Side-chain edits in a nanobody modelled against a DUF4936 protein

The target was a DUF4936 domain-containing protein from Burkholderiales. Its modelled binding site was a helical surface rich in alanine, with several larger nonpolar side chains, two glutamines and a glutamate. All structures and effects on binding described here were computed, not measured.

Target sequence: MRELFIYYRAKAGDAEALSAAVLAAQALLQSAWPGLQARLLRRPDSRDEHHTWMETYAFAPHGIDDTLARQIEAQLAAVLAPWIVGPRHCEGFVPCAS

Starting nanobody: EVQLVESGGGVVQPGGSLRLSCAASGFTVSSANLYWYRQAAGIERELIASITPDGTTHYVDSVKGRFTISRDNSENTMYLQMNSLRAEDTGLYYCAALARPSSSSSPYKMYWGQGTLVTVSS

The two are predicted to dock like this:
Amino acid sequence: MRELFIYYRAKAGDAEALSAAVLAAQALLQSAWPGLQARLLRRPDSRDEHHTWMETYAFAPHGIDDTLARQIEAQLAAVLAPWIVGPRHCEGFVPCAS
Amino acid sequence: EVQLVESGGGVVQPGGSLRLSCAASGFTVSSANLYWYRQAAGIERELIASITPDGTTHYVDSVKGRFTISRDNSENTMYLQMNSLRAEDTGLYYCAALARPSSSSSPYKMYWGQGTLVTVSS
Repeated sequence: MRELFIYYRAKAGDAEALSAAVLAAQALLQSAWPGLQARLLRRPDSRDEHHTWMETYAFAPHGIDDTLARQIEAQLAAVLAPWIVGPRHCEGFVPCAS
Repeated sequence: EVQLVESGGGVVQPGGSLRLSCAASGFTVSSANLYWYRQAAGIERELIASITPDGTTHYVDSVKGRFTISRDNSENTMYLQMNSLRAEDTGLYYCAALARPSSSSSPYKMYWGQGTLVTVSS
């Protein structure tokens, strides 16, 4: 089933504000779609005083369809606008072995 | 101290209009990310509209073309104009802000109003 991965860069100094915003928005999404799994990850290193962030989403048993993917992306983009540097990359993947 | 106070909720007939207000204190609306959420009975709170500091707006499909988010920086207030209301728009409407108190040393937080009830019924 398709999983959704959204990644982007942000200034390292904004890490606290960014993480607070994403976690709050993910919690509301999980309330709206019970069973939605959501995570926020960051690369451990910073480059040019920026971090690379990754949001991940999975939804059993049907996966993330196009409608849910658009809703997730739109809601997170609206919430995160003040911190994102450059584009938000949104990609779908399927598990090969689980 | 950050506060958000909603007003303007009420009972309206289908096809009607309401304007919600969200008065803010403790931060400047022009520098914050501002949101309207709604919560219908039996459903979790959902984002319906947002406005960024630079004035960029976003809407979910179910309200696009019917609802307009705006702000008045001189009154430090955010608004939601709701037109062509439908029964499914019934719910508790929350304003929210991702902001830092004016004292600037505090962390960013999502602040919530208490909610204002909108009922669309004949």

Numbering is sequential along each chain rather than by an antibody scheme, and residues belong to the binder unless marked as the target's. Each trial edited the best design so far, called the parent.

In trial 1, swapping Asn33Val into CDR1 improved predicted binding. Asn33 had rested against target Pro82, whereas valine met target Trp83. A small nonpolar side chain probably suited these two rings better than an amide, which is costly to withdraw from water. The edit was carried forward.

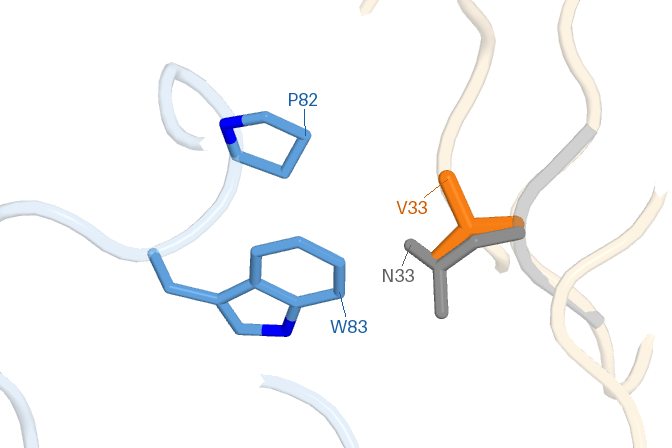
Asn33Val near target Pro82 and Trp83, with the old binder laid onto the new pose (old side chain gray, new orange, target residues blue). These views use one predicted model apiece and draw its polar contacts as dashes; some don't hold up in repeat predictions, and the text doesn't count them.

Trial 2 assessed Val33Leu, and its predicted binding was far weaker than the parent's. Valine had contacted target Trp83, but the leucine variant could not be placed reliably. Both residues are hydrophobic, so the position seemed sensitive to size and shape as well.

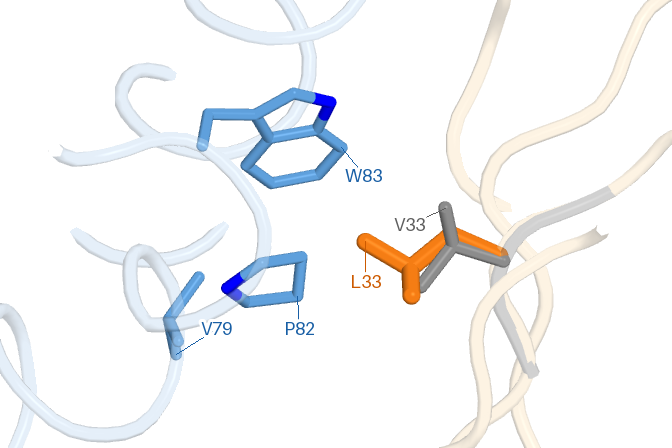
Val33Leu laid onto the parent's pose, with target Val79, Pro82 and Trp83.

Relative to the parent, Pro107His in CDR3 made the computed interaction neither clearly stronger nor weaker in trial 3. Proline had only grazed target Glu16, while histidine lay against it and formed a hydrogen bond. That bond may have done little more than replace bonds to water. Pro107 stayed.

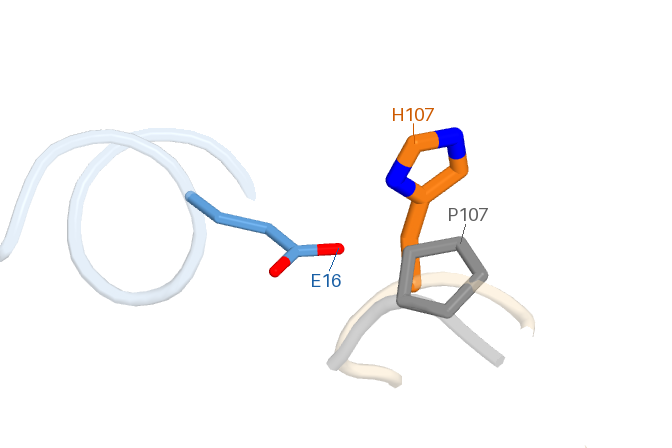
Pro107His with target Glu16.

Versus the parent, the His58Ile variant of trial 4 was predicted to be a much weaker binder. His58, in CDR2, had leaned on target Ala81, and no dependable arrangement emerged after the edit. Branched isoleucine may have been a poor substitute for a flat, polar ring.

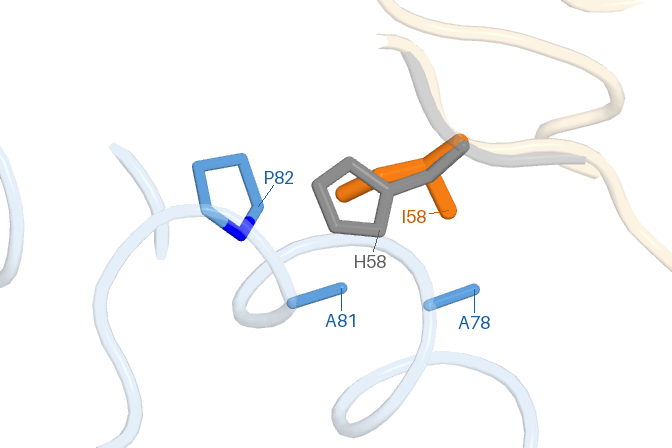
His58Ile laid onto the parent's pose, with target Ala78, Ala81 and Pro82.

In trial 5, Tyr108Phe in CDR3 appeared to leave predicted affinity lower. Tyrosine had covered target Glu16 and Ala17, with a backbone hydrogen bond to that glutamate. The edit removed only the hydroxyl, which suggested that this group mattered, but the variant's placement was too uncertain to show how.

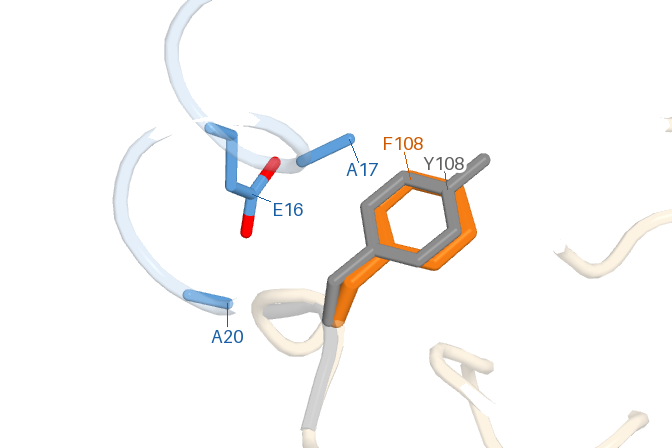
Tyr108Phe laid onto the parent's pose, with target Glu16, Ala17 and Ala20.

Once Ser50Thr in CDR2 and Ser106Ile in CDR3 were made in trial 6, the binder was expected to grip more loosely than the parent. Ser50 had made no consistent contact, and Ser106 had just brushed target Glu16. Both edits added branched bulk, but the resulting model was unreliable and neither could be blamed alone.

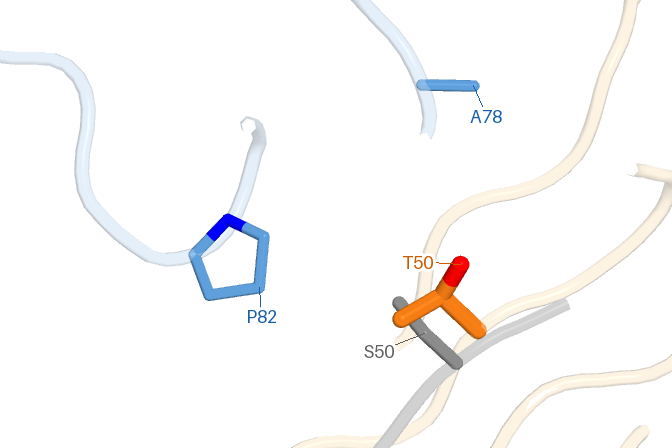
Ser50Thr with target Ala78 and Pro82.

Swapped into CDR3 together in trial 7, Leu98Thr and Pro107Arg greatly boosted predicted binding. Leucine had contacted target Ala17, Ala20, Ala21 and Trp83, of which threonine kept only Ala21. Where proline had scarcely reached target Glu16, arginine lay along it and formed a salt bridge. Elsewhere, Glu44 lost contact with target Trp33, and Leu47 lost a backbone hydrogen bond to target Gln75. Charge pairing may have helped offset these losses, although the trial did not separate the edits. Both were carried forward.

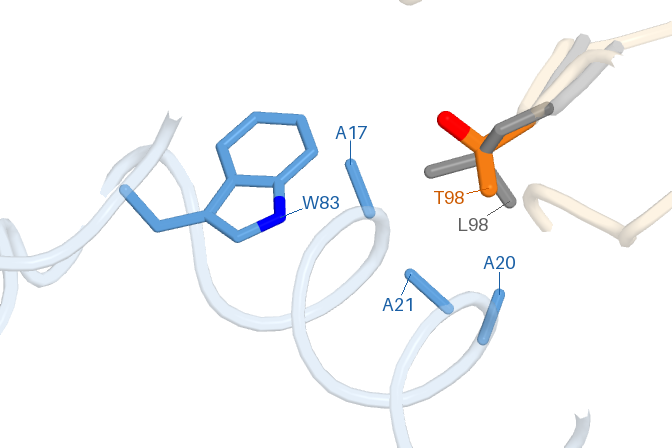
Leu98Thr with target Ala17, Ala20, Ala21 and Trp83.

Trial 8 examined Thr52Asn in CDR2, whose modelled binding was far weaker than that of the new parent. Threonine had sat against target Pro82, and the variant found no well-defined position. Threonine's methyl group plausibly suited the proline ring better than a more polar amide did.

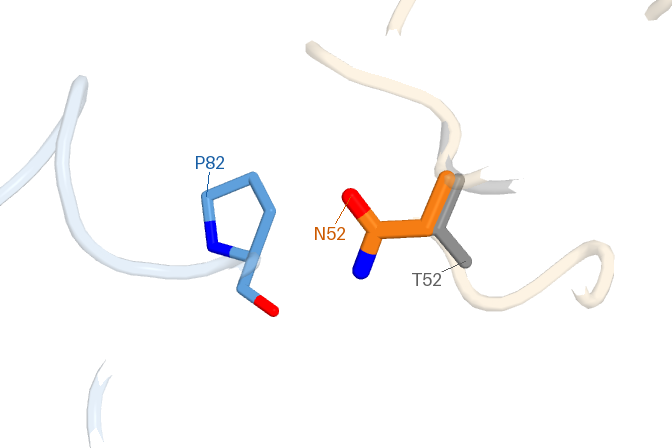
Thr52Asn laid onto the parent's pose, with target Pro82.

Relative to the parent, Arg107Thr weakened the predicted interaction in trial 9. The salt bridge to target Glu16 gave way to a marginal contact, although Leu47 regained its backbone hydrogen bond to target Gln75. With Thr98 unchanged, this supported a contribution from arginine itself, probably through its reach and positive charge.

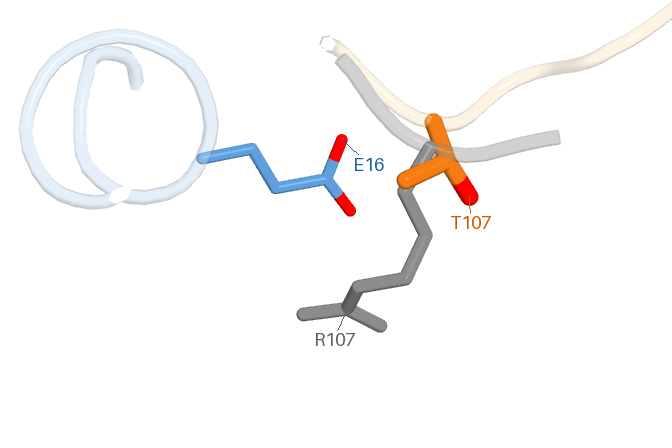
Arg107Thr with target Glu16.

Against the parent, the His58Met variant of trial 10 was computed to be much the weaker binder. Histidine had contacted target Ala81, whereas methionine's contacts could not be established. A flexible nonpolar chain, like the branched one before it, apparently could not stand in for the ring.

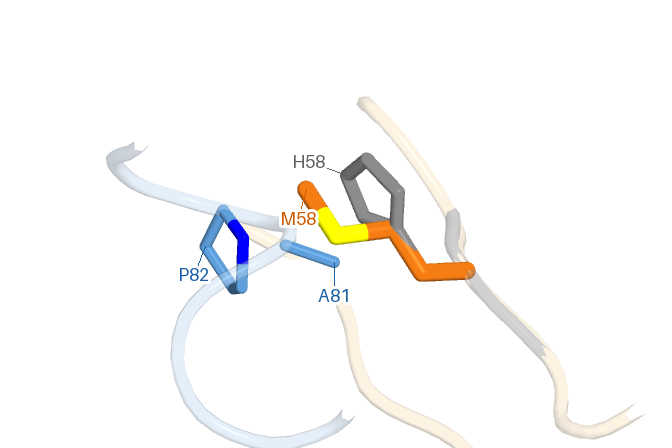
His58Met laid onto the parent's pose, with target Ala81 and Pro82.

In trial 11, Val33Ser with His58Ile seemed to leave predicted affinity far lower. In the parent, Val33 touched both target Pro82 and Trp83, and His58 touched target Ala81. The variant gave no trustworthy complex. Serine offered less nonpolar surface, but His58Ile had already been very damaging alone, so serine's share was unknown.

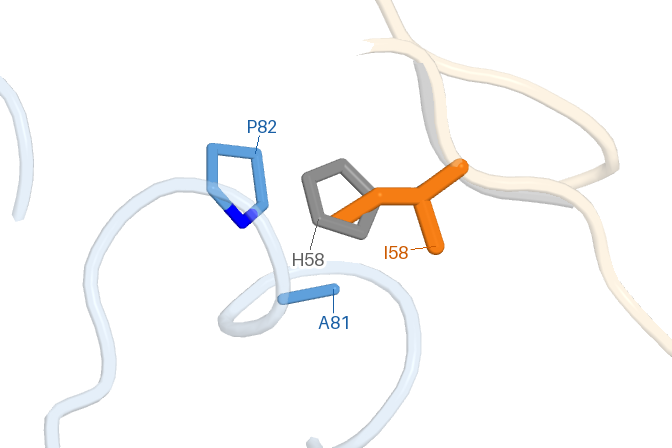
His58Ile laid onto the parent's pose, with target Ala81 and Pro82.

With Ser50Glu made in trial 12, the binder was expected to hold the target far more loosely. Serine had lightly touched target Pro82, and the variant's orientation was unresolved. A longer, charged side chain probably fitted poorly beside this nonpolar stretch of helix.

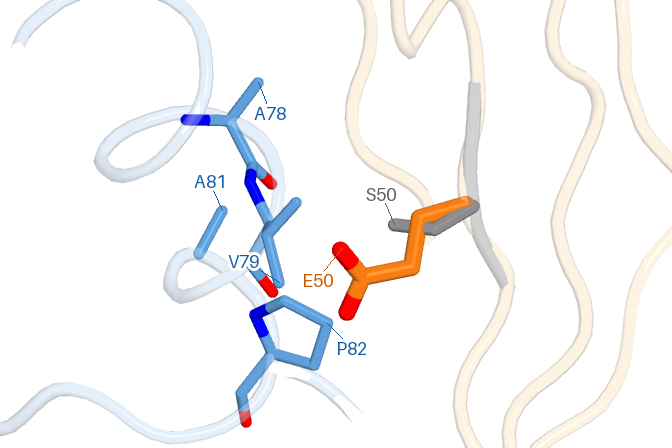
Ser50Glu laid onto the parent's pose, with target Ala78, Val79, Ala81 and Pro82.

Introduced into the parent in trial 13, Ser106Gly strengthened predicted binding. Neither residue made a lasting contact with the target, so contacts did not explain the gain. Glycine may have allowed a more favorable CDR3 backbone shape next to Arg107. The edit was carried forward.

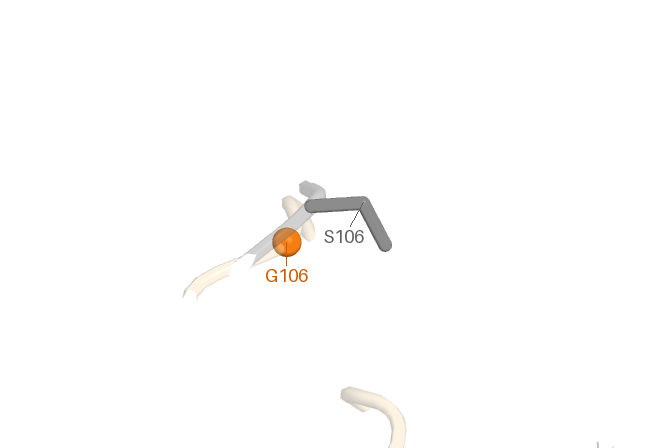
Ser106Gly, with no target residue close enough to be drawn.

Trial 14 assessed His58Ala, and its computed binding was far weaker than the new parent's. Alanine retained only a faint contact with target Ala81. Glu44 also lost its hydrogen bond to target Gln75, while Leu47 gained a backbone hydrogen bond to that residue. Removing the ring thus seemed to disturb more than one part of the interface.

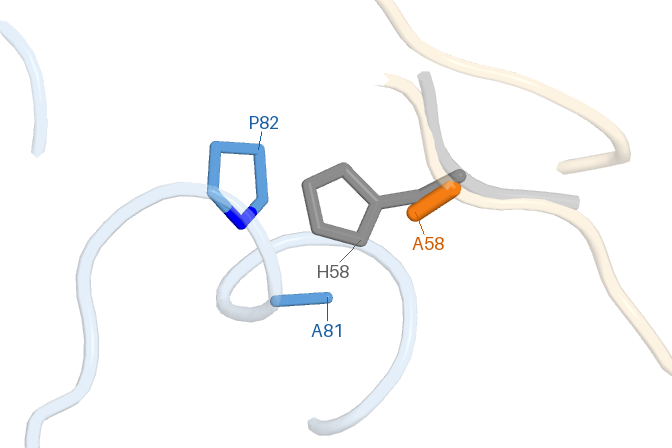
His58Ala with target Ala81 and Pro82.

Relative to the parent, which now carried Gly106, Thr52Asn again made the predicted interaction much weaker in trial 15. Asparagine met target Pro82 as threonine had, but Glu44 lost its hydrogen bond to target Gln75 and Arg107 its salt bridge to target Glu16. The edit may have shifted how the whole nanobody sat.

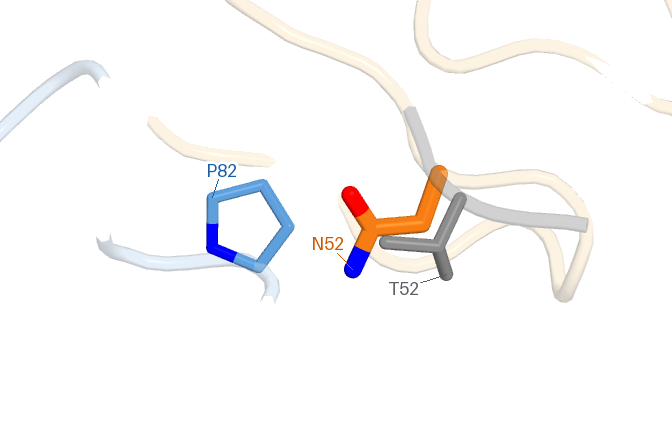
Thr52Asn with target Pro82.

Versus the parent, the trial 16 variant with Tyr108Phe and Met110Leu in CDR3 was predicted to bind far more weakly. Tyr108 had engaged target Glu16 and Ala17, and Met110 had rested on target Ala24. The variant had no reliable binding geometry. Tyr108Phe had been unfavorable in an earlier parent, and leucine's branching may have added to the cost, but it was not tested alone.

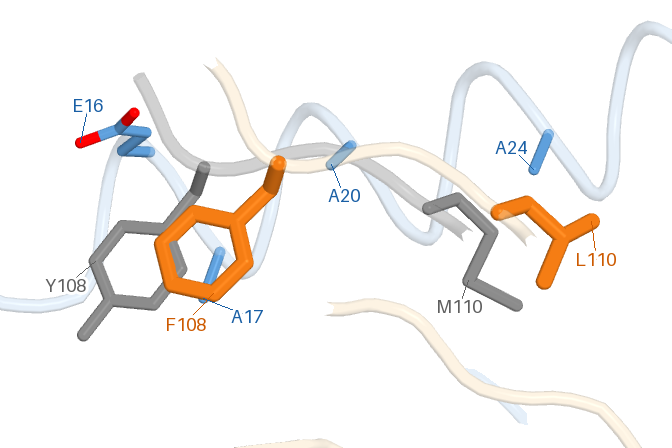
Tyr108Phe and Met110Leu with target Glu16, Ala17, Ala20 and Ala24.

In trial 17, Ser31Asp in CDR1 with Thr56Lys in CDR2 appeared to lower predicted affinity. Both edits introduced charges, but neither position contacted the target consistently before or after, so the contacts left the loss unexplained.

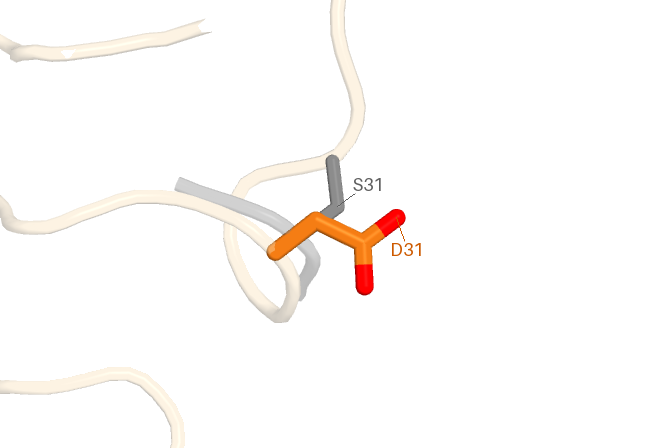
Ser31Asp, with no target residue close enough to be drawn.

The best design came from trial 13 and carried Asn33Val, Leu98Thr, Ser106Gly and Pro107Arg. It was predicted to bind far better than the starting nanobody, and its interface was modelled with moderate confidence.

Final nanobody: EVQLVESGGGVVQPGGSLRLSCAASGFTVSSAVLYWYRQAAGIERELIASITPDGTTHYVDSVKGRFTISRDNSENTMYLQMNSLRAEDTGLYYCAATARPSSSSGRYKMYWGQGTLVTVSS

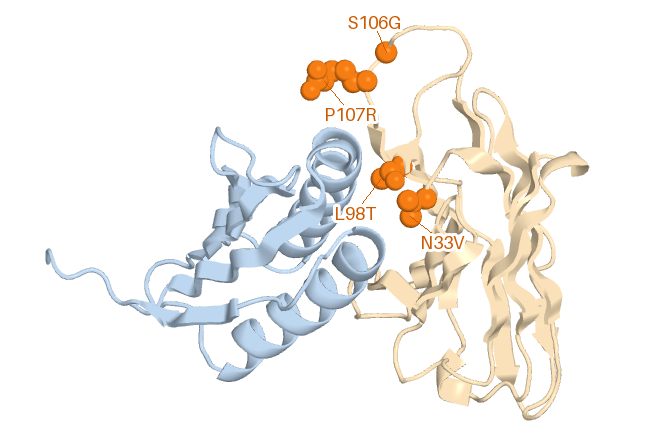
The whole final complex, with the target pale blue, the binder pale orange and side chains that differ from the start as orange spheres.

Overall, the predictions favored compact side chains with nonpolar surface around the target's rings: Val33 against target Pro82 and Trp83, and Thr52 against the same proline. Beside target Ala81 they favored His58 over every replacement tried. In CDR3, they favored a long, positive Arg107 paired with target Glu16, Tyr108 over target Glu16 and Ala17, and glycine at 106, while the separate value of Thr98 remained unknown. Met110 on target Ala24 and the unedited framework completed the interface. Tyr37, Arg45 and Trp112 gathered around target Leu28, Leu47 covered target Ala78 and Val79, Glu46 met target Gln75, and Glu44 touched target Ala32 and hydrogen-bonded to target Gln71 and Gln75. The predictions argued against leucine at binder position 33, glutamate at 50, asparagine at 52, isoleucine, methionine or alanine at 58, threonine at 107, and removal of the Tyr108 hydroxyl.